Our target is the probable GTP-binding protein EngB from Gemmatimonadota.

Target sequence: MAVKGGWRPDSSLPEVAFIGRSNVGKSSLLNLLVRRKAFARVSRTPGRTQEVNFFQVNQDFILVDLPGYGYAKVSKTKRHSWQPLIEGYMRMTTQLRGIVLLLDIRRDPNAEDLAMLDYLADLEVPTLVVITKVDKVGTAERRARLDAIVRAIAVDEGQVISSSAHTGAGRDELATAVAELVTQPAWRREPAP

Starting minibinder: MSEEQAKSLAAWLYSLMADEQREIAKKRIKEEGIKSGKDILKAFIKVMREYPDLSLKKYSLLQ

Predicted complex (target, then binder):
């Protein structure tokens, strides 16, 4: 998608952006929200997760796929390349309605996850947390894992959705939350300096 | 948000609904005399939350 003034679409449609560590299941979750004819652009080369992708849903809104922030295997010096892309999006956006941050039920939030939550909170952007892959944890352990993650990230339970792209769990909750975000005013109507 | 945008967004939610959710939503729209796109959208959101697809409910913690 060619984008004037950068890599963004020249569009006034509302945007909801998805952020998460690599392999959290973001692409699979995004596909639950669209028909099989998703208009997603997918990087075909390994290590090209440092892109921002825009998925237009009908004529209603855009799902923004932000690059993973936990790609530590690149190196400490390369860690900033992910933050500049995410920060660049946040600085330039005039259509963002909210952020969906994805966490994996099988992993405790790490320092990078908490730093991302602090960053979003400091910006005062509406934020929803989706805990993915709940089908990968046995029924007896699932509640304890979810409670531990919610406690660790210190957010209200009303901001948290549990999901599985494999089973479809959480799709209705996420879709209605996205619809509500789309109806809100943009978080910021002018780019930041 | 324009009425046209609200109607289109409601149609998107409707496309995700199970048949039982759709029947509840249609009945509610008719019985309550709901006509505006914004009110239809609100009604669809409410139906999906009040009557979640039971095949998906076992993984939800929101209650």
């Amino acid at each position: 998608m060619a984008v004037k003034g950068g890599w963004r679409p020249d569009s006034s449609l509302p945007e909801v952006a998805f952020i998460g560590r690599s392999n959290v299941g973001k692409s699979s979750l995004l596909n639950l929200l669209v028909r099989r004819k998703a208009f997603a652009r997918v990087s075909r080369t390994p290590g090209r997760t440092q892109e921002v992708n825009f998925f237009q849903v009908n004529q209603d809104f855009i799902l923004v796929d932000l690059p993973g922030y936990g790609y530590a295997k690149v190196s400490k010096t390369k860690r900033h390349s992910w933050q500049p892309l995410i920060e660049g999006y946040m600085r330039m956006t005039t259509q963002l309605r909210g952020i969906v941050l994805l966490l994996d039920i099988r992993r405790d939030p790490n320092a990078e996850d908490l730093a991302m939550l602090d960053y979003l909170a400091d910006l005062e952007v509406p934020t929803l947390v989706v805990i993915t892959k709940v089908d990968k944890v046995g029924t007896a352990e699932r509640r304890a894992r979810l409670d531990a993650i919610v406690r660790a990230i210190a957010v209200d339970e009303g901001q948290v959705i549990s999901s599985s792209a494999h089973t479809g769990a959480g799709r209705d909750e996420l879709a209605t939350a996205v619809a509500e975000l789309v109806t809100q005013p943009a978080w910021r109507r002018e780019p930041a300096p | 948000m324009s009425e046209e945008q609200a109607k289109s967004l409601a149609a998107w939610l409707y496309s995700l609904m199970a048949d039982e959710q759709r029947e509840i939503a249609k009945k509610r729209i008719k019985e309550e005399g709901i006509k505006s796109g914004k009110d239809i959208l609100k009604a669809f959101i409410k139906v999906m939350r009040e009557y979640p697809d039971l095949s998906l409910k076992k993984y939800s913690l929101l209650q």

Every structure and outcome here is a computed prediction, and none comes from an experiment.

We begin by changing the binder's lysine 42 to arginine, serine 60 to leucine and leucine 61 to tyrosine. For this binder, the combination is predicted to be binding-neutral. Position 42 has no stable contact either way, and Leu60 only grazes the target. Tyr61 gives up the packing that leucine had against the target's Leu146, which suggests that this contact matters little. The starting design remains the current lead.

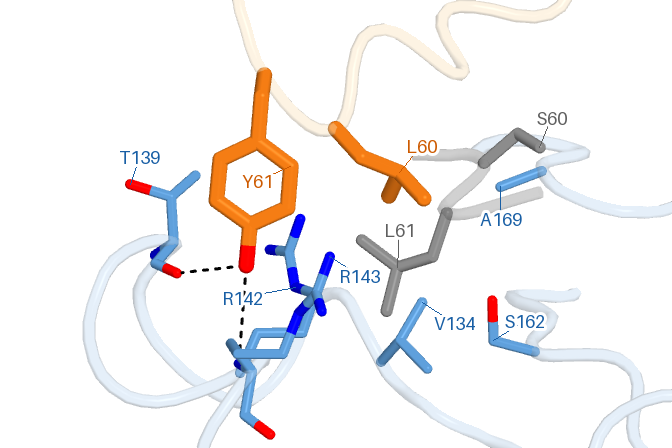
Leucine 61 to tyrosine and serine 60 to leucine near the target's Arg142 and Ser162, with the old binder overlaid on the new pose, old side chains gray, new ones orange and target residues blue. Throughout, dashed lines are the polar contacts of just the one model drawn; the text goes by what most predictions agree on, which may be fewer bonds.

The mutant with leucine 13 to isoleucine, leucine 16 to lysine and serine 60 to asparagine shows sharply reduced predicted binding. In the lead, both leucines belong to the first helix: Leu13 rests on the target's Ala175 and Ala179, and Leu16 on its Arg171. Lysine beside that arginine could be repelled, but the mutant has no reliable pose, and we can't single out a substitution.

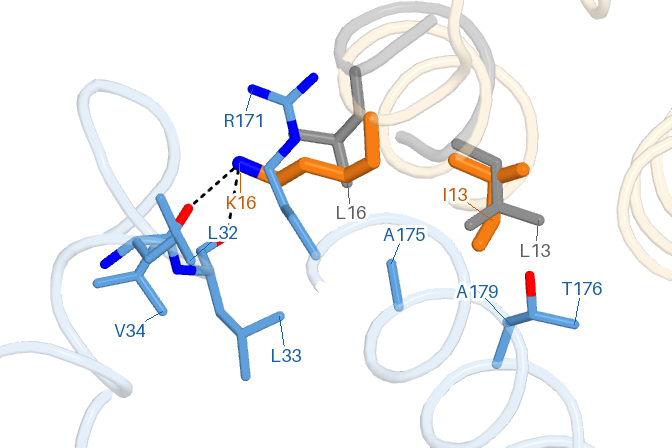
Leucine 16 to lysine and leucine 13 to isoleucine, with the target's Arg171, Ala175 and Ala179.

In silico, leucine 9 to threonine should greatly lower affinity. Leucine reaches from the first helix to the target's Phe61, Ala179 and Val182, while threonine keeps only Ala179. A short, polar side chain probably leaves this hydrophobic patch poorly filled.

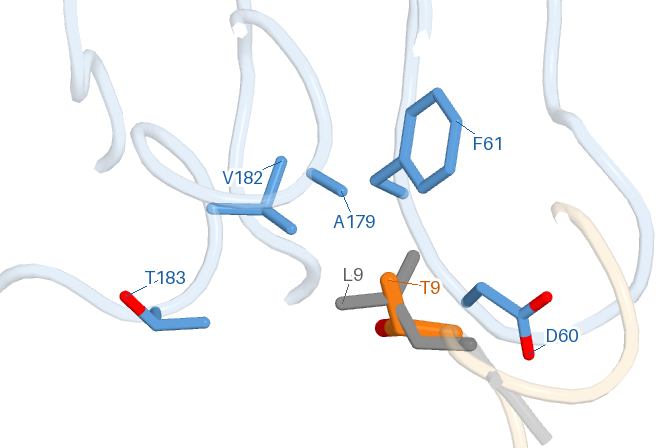
Leucine 9 to threonine, with the target's Phe61, Ala179 and Val182.

For leucine 16 to isoleucine, glutamine 21 to histidine and aspartate 53 to histidine together, the model expects binding to hold. Ile16 still packs against the target's Arg171, though without the backbone hydrogen bond. Neither histidine keeps its predecessor's hydrogen bond to the target's Asp172, but the binder's Ser55 forms one, perhaps compensating. We keep the current lead.

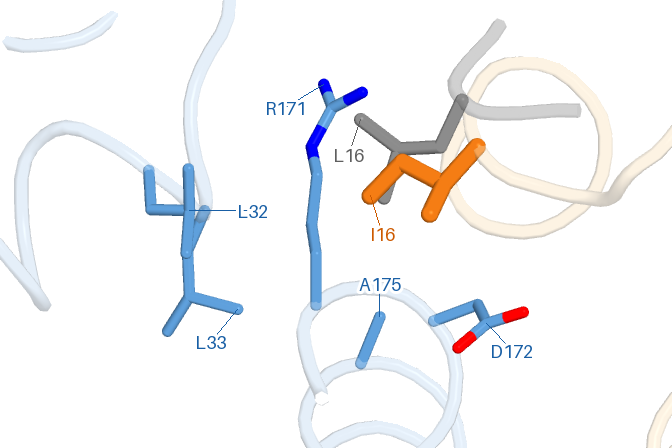
Leucine 16 to isoleucine, with the target's Arg171, Asp172 and Ala175.

Glutamine 21 to arginine, in the second helix, is predicted to hinder binding. The hydrogen bond to the target's Asp172 becomes a salt bridge, but the new positive charge also sits near the target's Arg171, and the binder's Arg49 loses its hydrogen bond to Thr176. Since the mutant carrying histidine here was tolerated, repulsion is a plausible cause.

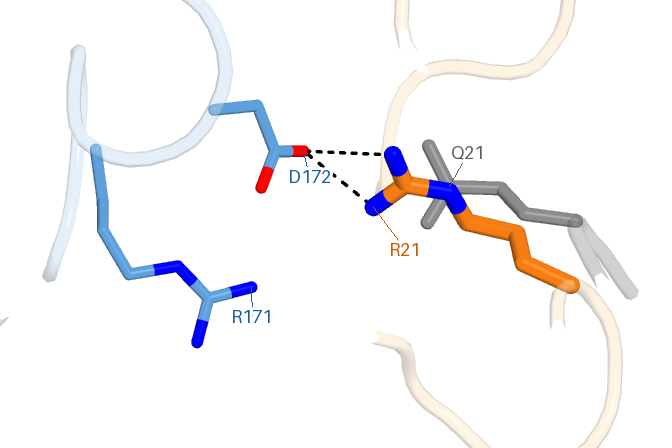
Glutamine 21 to arginine, with the target's Arg171 and Asp172.

The mutant combining leucine 9 to phenylalanine, glutamine 21 to glutamate and leucine 56 to isoleucine shows far weaker computed binding. Phenylalanine might crowd the patch that Leu9 fills, and glutamate might repel the target's Asp172. With no dependable pose to inspect, both ideas remain guesses.

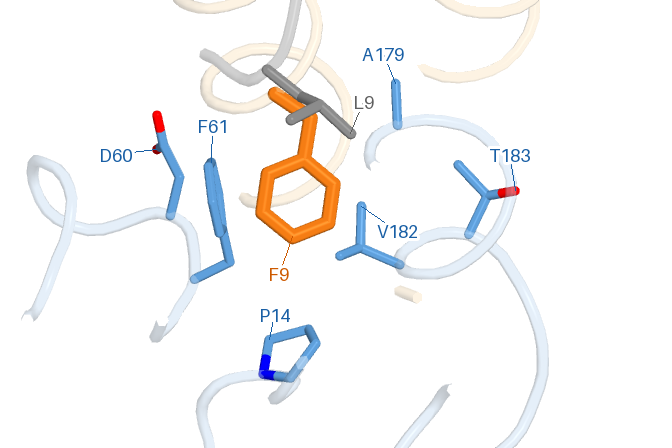
Leucine 9 to phenylalanine, with the target's Phe61, Ala179 and Val182.

In silico, serine 8 to lysine, arginine 49 to asparagine and serine 60 to tyrosine should lower affinity substantially. Lys8 lies against the target's Asp60 without serine's hydrogen bond. Asn49, in the third helix, still bonds to the target's Thr176 but can't form arginine's salt bridge with Glu180. Tyr60 finds no stable partner. The whole binder also shifts, so the blame is hard to divide.

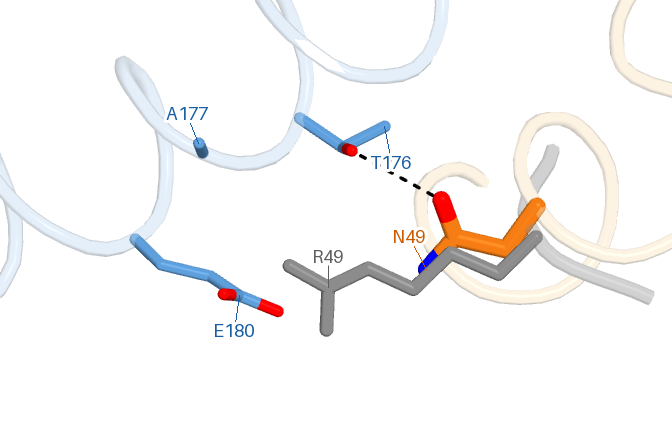
Arginine 49 to asparagine, with the target's Thr176 and Glu180.

For lysine 57 to glutamine, the model expects binding to rise. Neither residue, in the binder's fourth helix, makes a lasting contact with the target, so the contacts don't explain the gain. This mutant becomes the current lead.

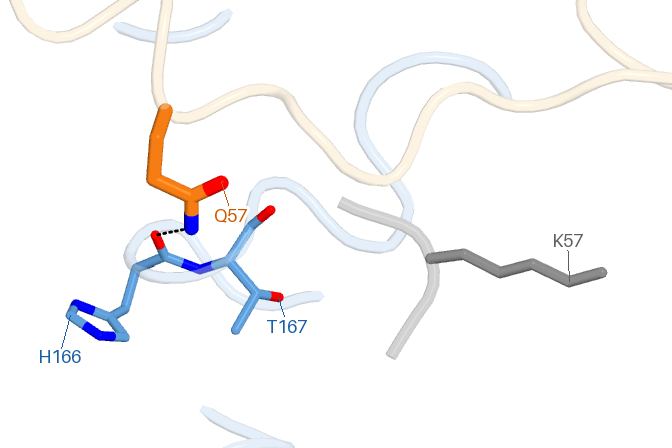
Lysine 57 to glutamine, with the old binder overlaid on the new pose and the target's His166 and Thr167 drawn.

On this new lead, glutamine 5 to arginine is predicted to hinder binding. Glutamine, early in the first helix, just brushes the target's Asp60. Arginine packs on the target's Pro14 but approaches its Arg97, and the binder's Leu9 loses contact with Ala179. Like charges may be unsettling this end of the helix.

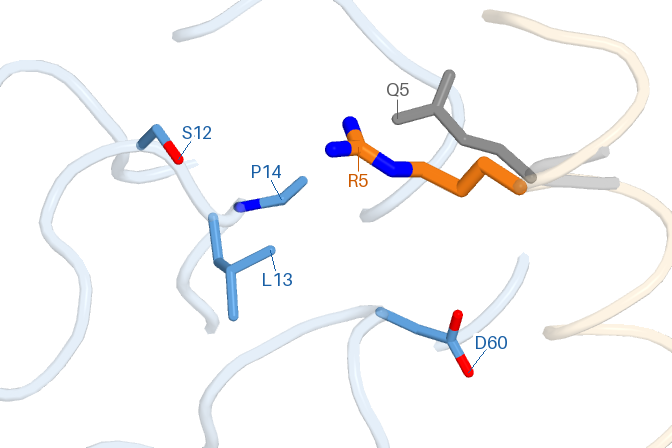
Glutamine 5 to arginine, with the target's Pro14 and Asp60.

The arginine 49 to leucine mutant shows reduced binding in the model. Leucine packs on the target's Glu173 and Thr176, but it can neither hydrogen-bond to Thr176 nor pair with Glu180. Asparagine lost that salt bridge too, so we can infer that the positive charge is useful here.

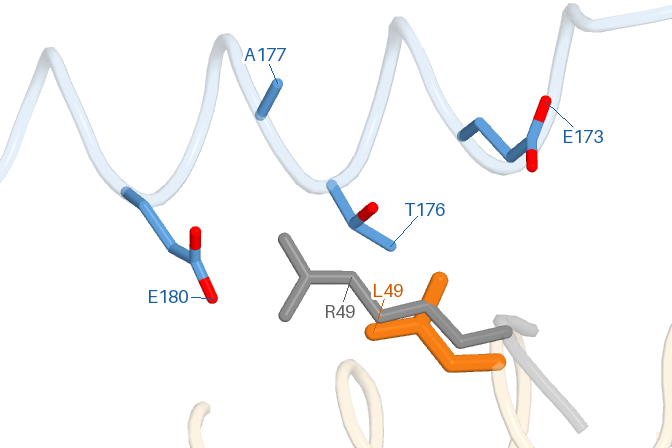
Arginine 49 to leucine, with the target's Glu173, Thr176 and Glu180.

In silico, leucine 13 to phenylalanine, arginine 22 to glutamine and leucine 56 to isoleucine should lower affinity. Phe13 keeps the target's Ala175 and Ala179 and adds Thr176. Ile56 stays on the target's Gly168 but trades Arg171 for Ala169, and position 22 stays off the interface. Meanwhile the binder's Leu9, Leu16 and Met48 lose some packing, despite gains nearby. The larger ring may disturb its neighbours, though this mutant doesn't isolate it.

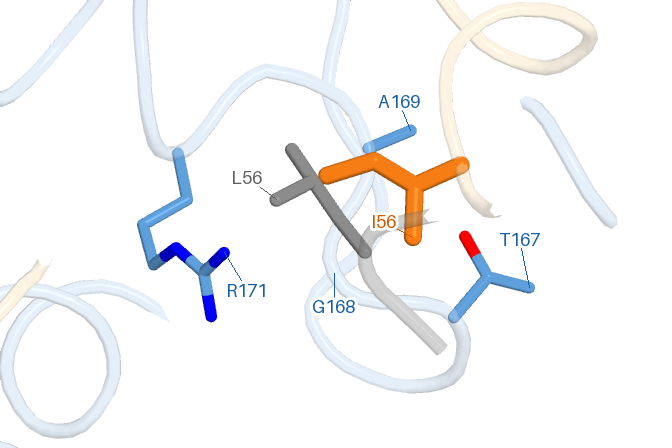
Leucine 56 to isoleucine, with the old binder overlaid on the new pose and the target's Gly168, Ala169 and Arg171 drawn.

For tyrosine 59 to phenylalanine, the model expects binding to hold. In the starting design, this fourth-helix tyrosine packed on the target's Val134 and Arg142. In the current lead it has no stable contact, and neither does phenylalanine, so the hydroxyl appears dispensable. The lead stays.

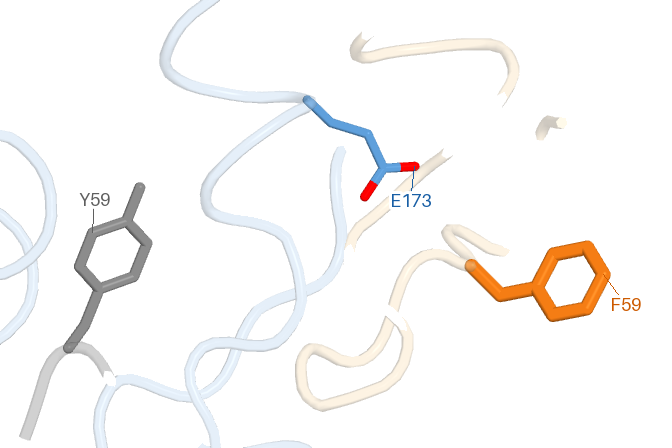
Tyrosine 59 to phenylalanine, with the old binder overlaid on the new pose and the target's Glu173 drawn.

Tyrosine 59 to aspartate is predicted to help binding. Aspartate only skims the target's Thr167, and the binder's Trp12 loses its packing on Leu33, so the contacts offer little explanation. A negative charge may suit the neighbourhood of the target's Arg142 better than an unused ring, although no salt bridge appears. We carry this mutant forward as the current lead.

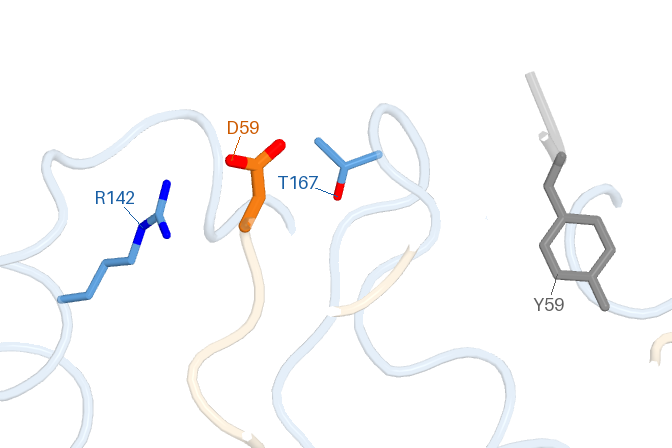
Tyrosine 59 to aspartate, with the old binder overlaid on the new pose and the target's Arg142 and Thr167 drawn.

The glutamine 5 to arginine mutant of this lead shows reduced predicted binding. Again arginine lies on the target's Pro14, close to Arg97, and the binder's Leu9 loses Ala179. This time its Met1 also comes off Val182. The repeat supports the idea that positive charge is unwelcome here.

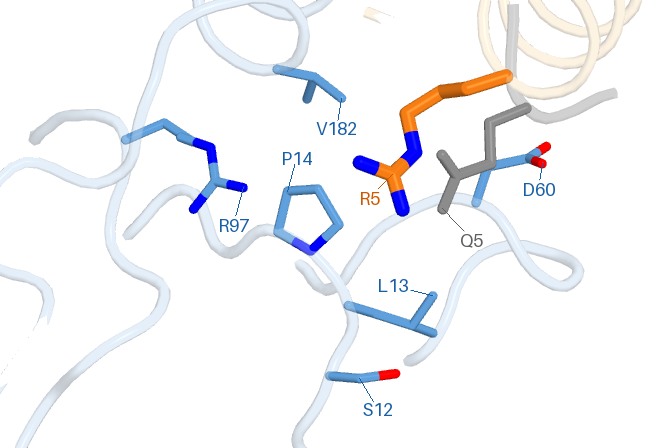
Glutamine 5 to arginine, with the target's Pro14, Asp60 and Arg97.

In silico, serine 60 to leucine should leave affinity about the same. Neither side chain engages the target, so the added hydrophobic surface has nothing to pack against. The binder's Trp12 regains Leu33 without evident benefit, and we don't keep the substitution.

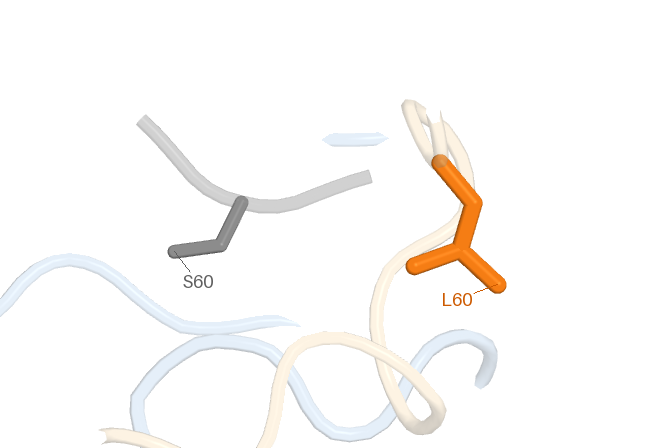
Serine 60 to leucine, with the old binder overlaid on the new pose and no target residue near enough to draw.

For serine 15 to aspartate, aspartate 53 to serine and leucine 62 to proline together, the model expects binding to rise. Where Ser15 only brushed the target's Arg35, Asp15 makes a backbone hydrogen bond to it, and the binder's Leu16 now packs there too. Ser53, in a loop, keeps the backbone hydrogen bond to the target's Asp172 and adds another, while removing a negative charge beside that acid. Position 62 stays out of contact. Either polar change could explain the gain, and all three substitutions enter the current lead.

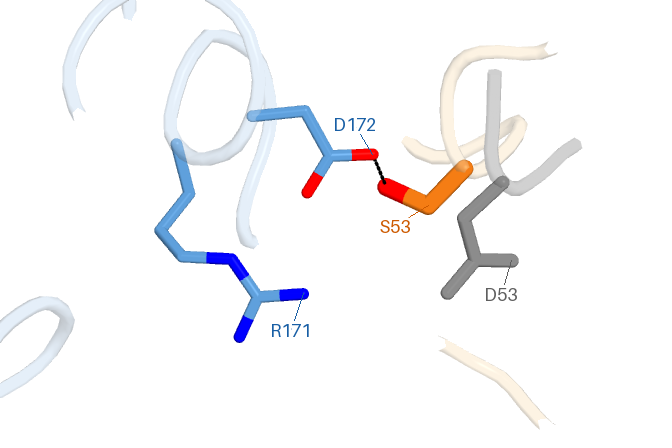
Aspartate 53 to serine, with the target's Arg171 and Asp172.

Aspartate 59 to glutamate is predicted to be binding-neutral. Aspartate lightly touches the target's Thr139, Arg142 and Thr167, and glutamate grazes only Thr167. The charge is preserved, and side-chain length seems unimportant at so loose a contact. We keep aspartate.

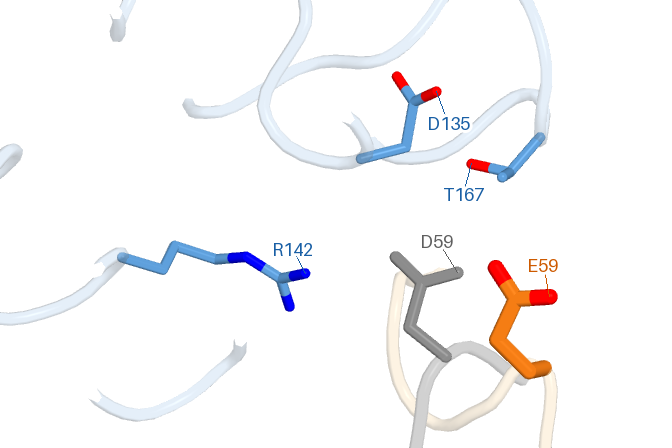
Aspartate 59 to glutamate, with the target's Asp135, Arg142 and Thr167.

Our best design therefore carries serine 15 to aspartate, aspartate 53 to serine, lysine 57 to glutamine, tyrosine 59 to aspartate and leucine 62 to proline. It is predicted to bind far better than the starting design, with a confidently modelled interface.

Final sequence: MSEEQAKSLAAWLYDLMADEQREIAKKRIKEEGIKSGKDILKAFIKVMREYPSLSLQKDSLPQ

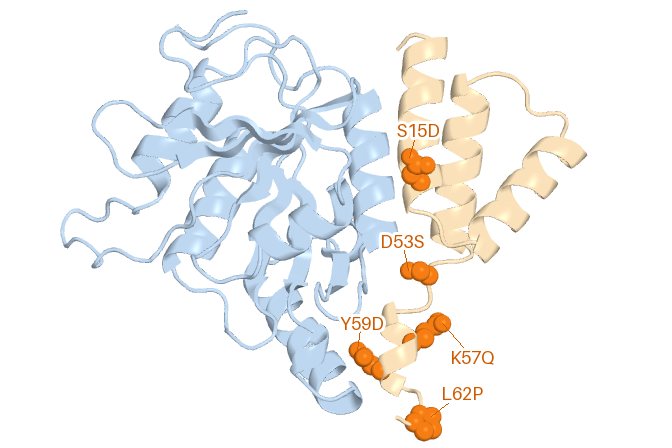
The final complex, with the target pale blue, the binder pale orange and the side chains that differ from the start as orange spheres.

So what does this target want? The predictions favor a hydrophobic face on the binder's first helix, with Leu9, Trp12, Leu13 and Leu16 covering the target's Leu33, Val57, Phe61 and the helix running from Arg171 to Val182. Leu9 has the clearest support. Trp12 also hydrogen-bonds to the backbone of Leu33, though it was never varied. The binder's Ile45 and Met48 add packing on the target's Thr176.

Around that core, the predictions favor matched polar partners: the binder's Ser8 for the target's Asp60, Asp15 beside Arg35, neutral Gln21 and Ser53 for Asp172, and Arg49 for Thr176 and Glu180. In the binder's loosely engaged fourth helix, they prefer glutamine at 57 and an acidic residue at 59, for less certain reasons.

They disfavor a small polar residue at binder position 9, the loss of arginine at 49, and arginine at 5 or 21, where it approaches the target's own Arg97 or Arg171.